The target was a histidine triad (HIT) protein from Mycoplasmatota.

Target sequence: MTIFEQIINREIPAYIIYEDDLVISFLDISQVTKGHTLVVTKKVYKDIFEIPEETLKHLIAVTKHISEAINKALKPEGINLLNNNGETAGQEVMHYHMHIIPRYQKNDVIFKFTNNIDSTKKEEYEKRANVIRAAL

Starting minibinder: SEAERMVRKLERAVEKAMTPEEQKYVEIYPNGKAEDGKTTIIIKAGTGLNWIRFRYPLYFLAFWAELEGFRAKVVRVEGFVKQ

Computed backbone of the complex, before any changes:
């Protein structure tokens, strides 16, 4: 049983923002920024590969709705939407969830990205695009 | 006591979230009072526990204890295994 299932069952308290038959939303305890919010599926799907397409469509629509409410109420300068799938990508709870991270200054969250534009040959772009296209 | 009742709530949440083997790395207990007079609850985690998988759940439990009027700490201890 995931920690999110215990919240869904009301066995553990949370600051709930929204709930329907498919999803629940509540404040993330870490508050990476003010208003940091989770949108979580009510059924356990581990990641983007397990979640049914119709549930995923609904979750993103709710994410939009909550993002609009955050924008009105907290007036951030921008919003990141983050969904981590797999431990290597930073997923800590194996229960599909979307982060809404309101931004107020450029450095209130720091993402570390490697830029490989200078070391990536033209041929690699074609090859990578072709192998992905072939796997669709 | 109130602290012991809170500890049992936290222990039940751990039992639902972890296998019996994973539970061997977690101990929860009251440990003295903070400067503000609130009882401190320790959530002790052995380094054998998958930290990436379980640190957020354990921090959530500490957060719950603080909502209930306690101080709470998650403490990693090298080599700790519950008897």
């Amino acid at each position: 049983m995931t920690i999110f299932e215990q919240i869904i069952n009301r066995e553990i308290p949370a600051y709930i923002i929204y709930e329907d038959d498919l999803v629940i939303s509540f404040l993330d305890i870490s508050q990476v920024t003010k208003g940091h919010t989770l949108v979580v599926t009510k059924k356990v799907y581990k990641d983007i590969f397990e979640i049914p397409e119709e549930t995923l469509k609904h979750l993103i629509a709710v994410t939009k709705h909550i993002s609009e409410a955050i924008n009105k109420a907290l007036k951030p300068e921008g919003i990141n939407l983050l969904n981590n799938n797999g431990e290597t990508a930073g997923q800590e709870v194996m229960h599909y969830h979307m982060h809404i991270i309101p931004r107020y200054q450029k450095n209130d969250v720091i993402f570390k990205f490697t830029n490989n534009i200078d070391s990536t040959k033209k041929e690699e772009y074609e090859k990578r695009a072709n192998v992905i296209r072939a796997a669709l | 006591s109130e602290a012991e009742r809170m500890v049992r709530k936290l222990e039940r949440a751990v039992e639902k979230a972890m296998t019996p083997e994973e539970q061997k790395y977690v101990e929860i207990y009251p440990n003295g009072k903070a400067e503000d007079g609130k009882t401190t609850i320790i959530i002790k985690a052995g380094t054998g526990l998958n930290w990436i998988r379980f640190r957020y759940p354990l921090y959530f439990l500490a957060f719950w204890a603080e909502l209930e009027g306690f101080r709470a700490k998650v403490v990693r201890v090298e080599g700790f295994v519950k008897q």

All structures and outcomes described here were computed predictions, and none was verified by experiment.

The first mutant, Y56Q, was predicted to weaken binding relative to the starting design. Tyr56, in the binder's third helix, had rested against the target's Phe4, Asp28 and Ile29. Glutamine made a hydrogen bond to Asp28 but gave up that packing, and the binder's Phe60 and Leu67 lost contact with target Ile3 and Tyr15, respectively. A polar link was apparently poor compensation for a broad aromatic ring.

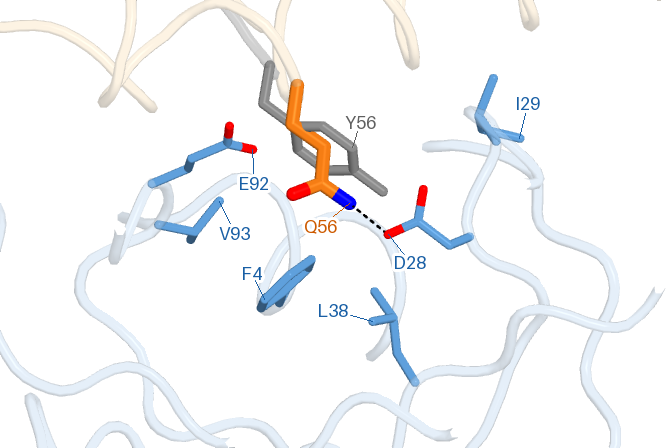
Y56Q, with the old side chain in gray, the new one in orange, and target residues including Phe4, Asp28 and Ile29 in blue. The close-ups each come from a single predicted structure, whose polar contacts are dashed; the description keeps to bonds found in a majority of the models.

The W64N mutant was expected to lose much of the starting design's affinity. Trp64, farther along the same helix, had covered the target's Ile12 and Pro13. With asparagine there, the binder could not be placed reliably on the target. The likely reason was that a small polar side chain could not cover this nonpolar stretch of loop.

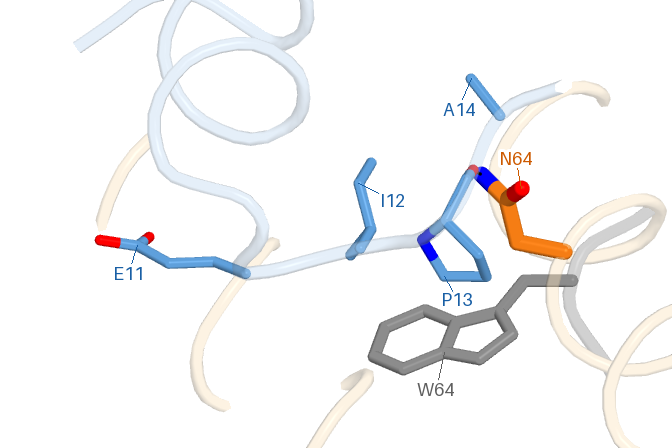
W64N beside target Glu11, Ile12, Pro13 and Ala14.

Next came N50K, and modelled binding held about steady. Asn50, in a binder loop, had only grazed the target's Glu87. Lysine formed a salt bridge with it, and binder Ile52 gained contact with target Glu92. The charge pair may have earned little because both partners interact well with water. The starting design stayed in place.

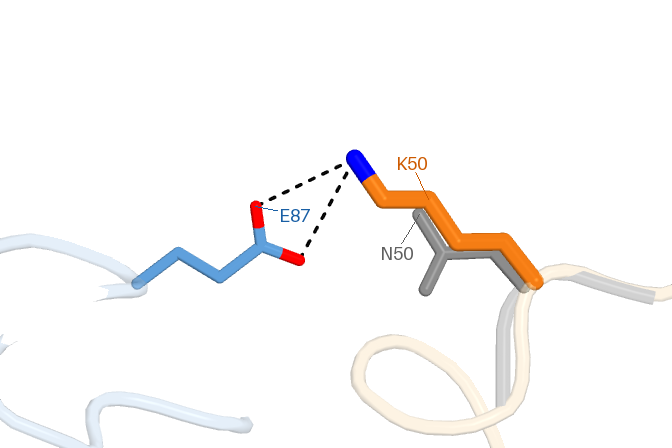
N50K beside target Glu87.

The predicted effect of P57D+R71S on binding, judged against the starting design, was an improvement. Aspartate at binder position 57 lay against target Ile3, as proline had, while position 71, in the third strand, had no lasting contact before or after. The contacts did not explain the gain. Removing a proline may have eased the third helix, but neither change was tested alone. Both were carried forward in the best design so far.

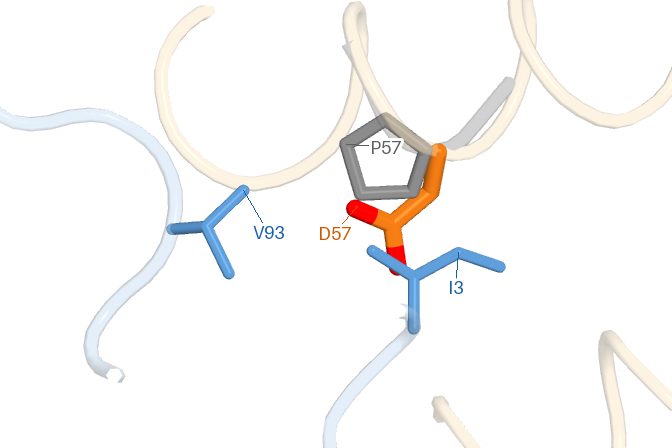
P57D beside target Ile3 and Val93.

R55Y+W64S was predicted to weaken binding greatly compared with that new design. The binder's Arg55 had leaned on target Glu92 and formed a salt bridge with it, while Trp64 had covered target Ile12 and Pro13. The mutant removed both the positive charge and the large ring, and no dependable bound arrangement emerged. The result resembled that of W64N, although either change could have contributed.

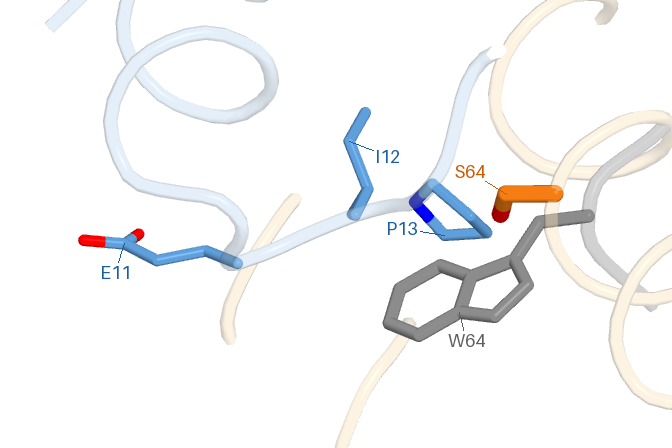
W64S beside target Glu11, Ile12 and Pro13.

The R55K+W64Y mutant was expected to lose a great deal of affinity. Lysine preserved the salt bridge to target Glu92, and tyrosine still met Ile12 and Pro13. Nearby, however, binder Tyr56 left target Phe4, Asp28 and Ile29 for Glu92, while binder Phe60 picked up target Phe4 and Phe26. Even chemically conservative changes could thus rearrange their neighbors, which may have been the cost here.

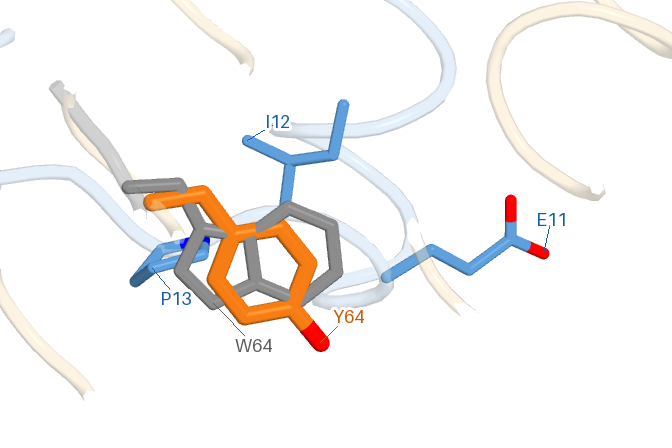
W64Y with the target's Glu11, Ile12 and Pro13.

When I52A+K73E was tried, computed binding rose. In the best design so far, Ile52 of the third helix had only brushed target Glu92, and alanine lightly touched both Glu87 and Glu92. Binder position 73, in the third strand, made no persistent contact with either side chain. Trimming a greasy group near acidic residues might have helped, as might the altered charge, but the contacts offered no clear explanation. Both changes were kept.

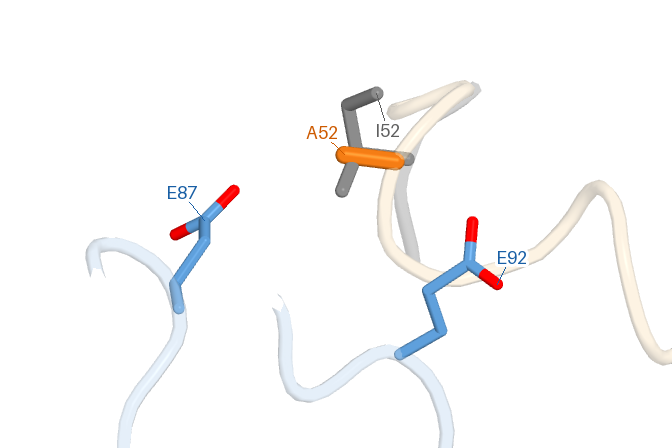
I52A beside target Glu87 and Glu92.

Against this updated design, the predicted effect of A17F+Y56M was a large reduction in binding. Ala17, in the binder's first helix, had skimmed target Met1 and Gln6, whereas phenylalanine reached Ile3. Methionine at position 56 retained target Ile29 and added Glu92, but lost the tyrosine's contacts with Phe4, Asp28 and Val93. Binder Phe60 also traded target Ile12 for Phe4 and Phe26, and binder Arg53 left target Met94. Together with Y56Q, this suggested that the tyrosine ring mattered, though A17F may have shared the blame.

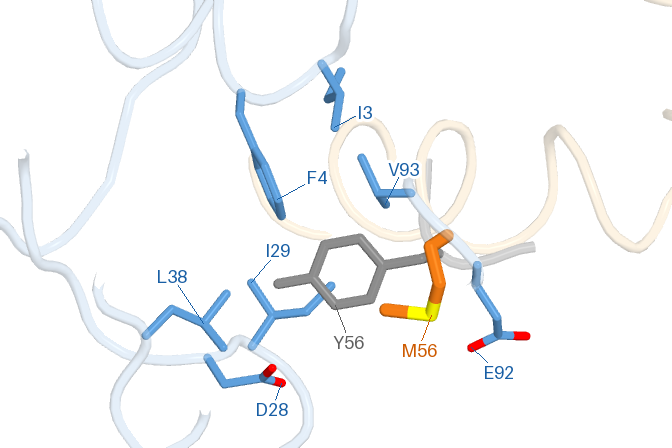
Y56M among target residues including Phe4, Asp28, Ile29, Glu92 and Val93.

Y59F was predicted to leave binding essentially unchanged. Tyr59, in the binder's third helix, had made only glancing contact with target Ile29, and phenylalanine did the same. The hydroxyl group seemed to contribute little, and the change was not retained.

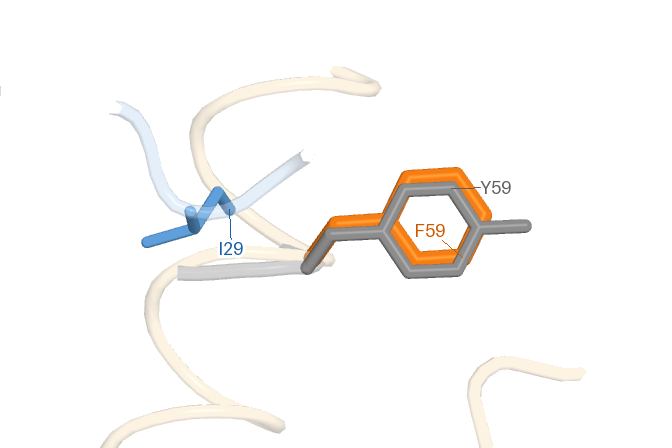
Y59F beside target Ile29.

The mutant carrying W64Y alone was expected to lose affinity. Tyrosine still lay over target Ile12 and Pro13, while binder Lys16 gained packing against target Glu11 and binder Arg53 lost target Met94. Touching the same residues need not mean covering them equally well, and tryptophan's larger ring system probably fitted this patch better.

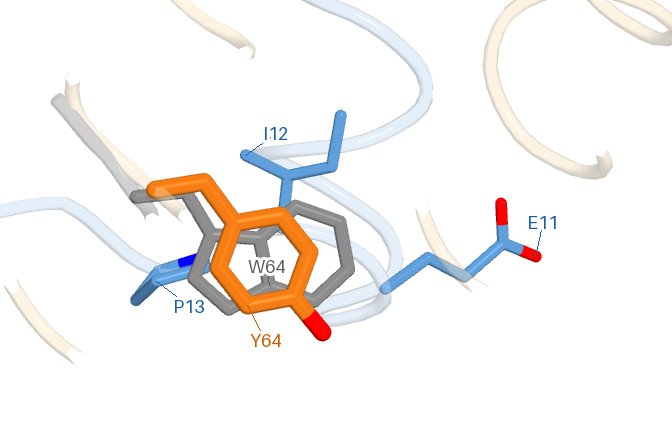
W64Y next to target Glu11, Ile12 and Pro13.

With D57F+Y59W, modelled binding dropped. Phenylalanine met target Ile3 as aspartate had, and tryptophan remained at the fringe of target Ile29, so the larger rings found no new partners. Binder Ala13 and Lys16 gained packing with target Ile12 and Glu11, respectively, but binder Tyr56 lost target Phe4 and Val93, and Arg53 again lost Met94. The added bulk may have unsettled the tyrosine.

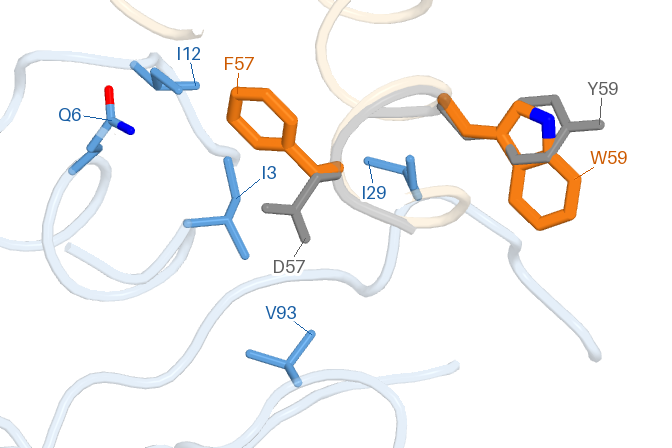
D57F+Y59W among target residues including Ile3, Ile29 and Val93.

The computed effect of R53Y on binding, judged against the best design so far, was a reduction. Both arginine and tyrosine at this third-helix position lay against target Met94, so the contacts did not account for the difference. One possibility was that arginine's positive charge suited the neighborhood of target Glu87 and Glu92.

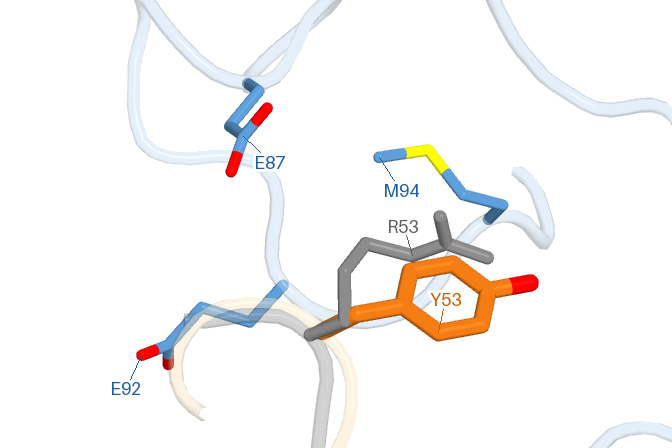
R53Y beside target Glu87, Glu92 and Met94.

A13L+D57Y was predicted to weaken binding sharply. Leucine, in the binder's first helix, kept alanine's backbone hydrogen bond to target Gln6 and added packing with Gln6, Glu11 and Ile12. Tyrosine at position 57 kept target Ile3 and both touched and hydrogen-bonded to Gln6. Meanwhile, binder Lys16 lost its packing with Gln6, and binder Tyr56 exchanged target Phe4 for Ile3. Crowding around Gln6 may have displaced interactions worth more than the new ones.

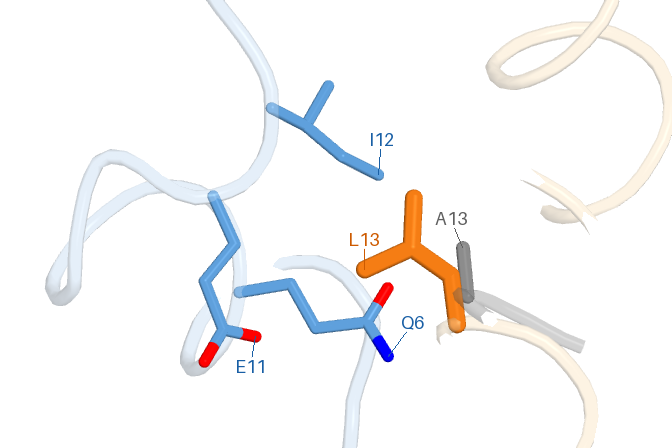
A13L beside target Gln6, Glu11 and Ile12.

The F63I mutant was expected to suffer a large loss of affinity. Phe63, in the binder's third helix, had spanned target Tyr15 and Ile29. Isoleucine reached only Ile29, and binder Arg53 also parted from target Met94. Being hydrophobic was apparently not enough here, since the shorter, branched side chain could not replace the ring against Tyr15.

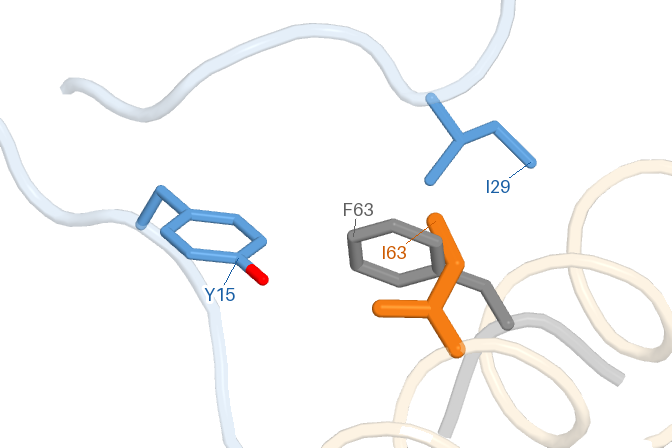
F63I beside target Tyr15 and Ile29.

F60I was tried next, and predicted binding rose. Phe60, about a turn earlier in that helix, had contacted target Ile7, Ile12 and Ile29. Isoleucine kept Ile29 and met Ile3 in place of the others. A compact aliphatic side chain may have nested better among the target's isoleucines or let its neighbors settle, although its own contacts did not establish why. The change joined the best design so far.

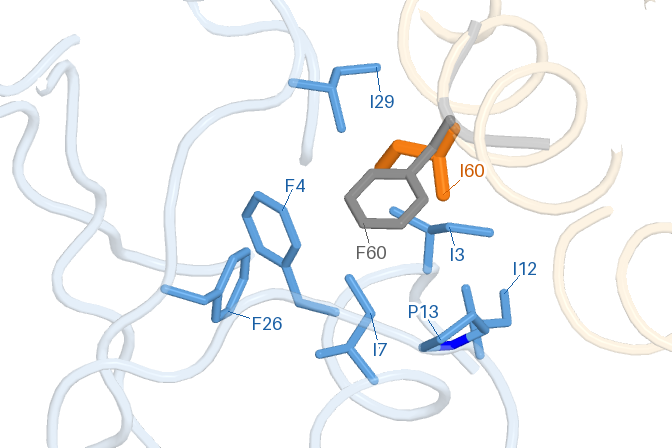
F60I among target residues including Ile3, Ile7, Ile12 and Ile29.

Judged against that design, the modelled effect of A13P+N50L was a large reduction in binding. Proline retained the backbone hydrogen bond to target Gln6 and added packing with Gln6 and Ile12, while leucine, like asparagine before it, scarcely reached target Glu87. These contacts did not explain the loss. Proline could have strained the first helix, and leucine may have been ill suited to a loop near an acidic residue, but their effects were not separated.

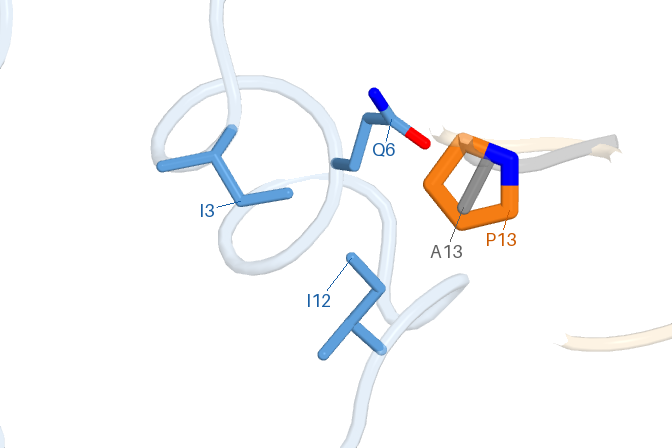
A13P beside target Ile3, Gln6 and Ile12.

The best design overall carried I52A+P57D+F60I+R71S+K73E. It was predicted to bind far better than the starting design, and its interface was modelled with confidence.

Final sequence: SEAERMVRKLERAVEKAMTPEEQKYVEIYPNGKAEDGKTTIIIKAGTGLNWARFRYDLYILAFWAELEGFSAEVVRVEGFVKQ

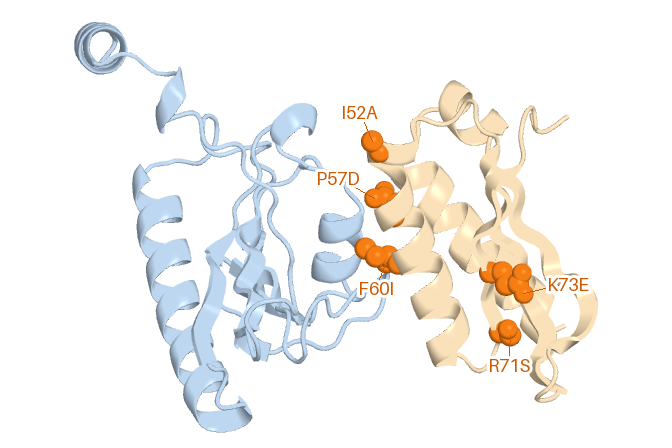
The final complex, with the target in pale blue, the binder in pale orange and the side chains that differ from the start as orange spheres.

Taken together, the predictions favored a binder whose third helix laid a largely hydrophobic face against the target. They preferred tyrosine at position 56, which in the final design contacted target Phe4, Asp28, Ile29, Glu92 and Val93 and hydrogen-bonded to Asp28. They also preferred phenylalanine at 63 against target Tyr15 and Ile29, and tryptophan at 64 over target Ile12 and Pro13. Position 60 did better with the smaller isoleucine, and binder Leu67, never varied, extended this face to target Pro13 and Tyr15.

Around that core, the favored design paired binder Arg55 with target Glu92, kept arginine at 53, and had alanine at 52 and aspartate at 57, though these last changes each arrived with another away from the interface. In the first helix, Ala13 and Lys16 made backbone hydrogen bonds to target Gln6 and Met1, respectively, and Lys16 formed a salt bridge with target Glu11. The predictions argued against shrinking or removing the rings at 56, 63 and 64 and, less certainly because the changes came in pairs, against aromatic bulk at 57 and leucine or proline at 13. They favored preserving the fit of the aromatic core over adding contacts at its edges.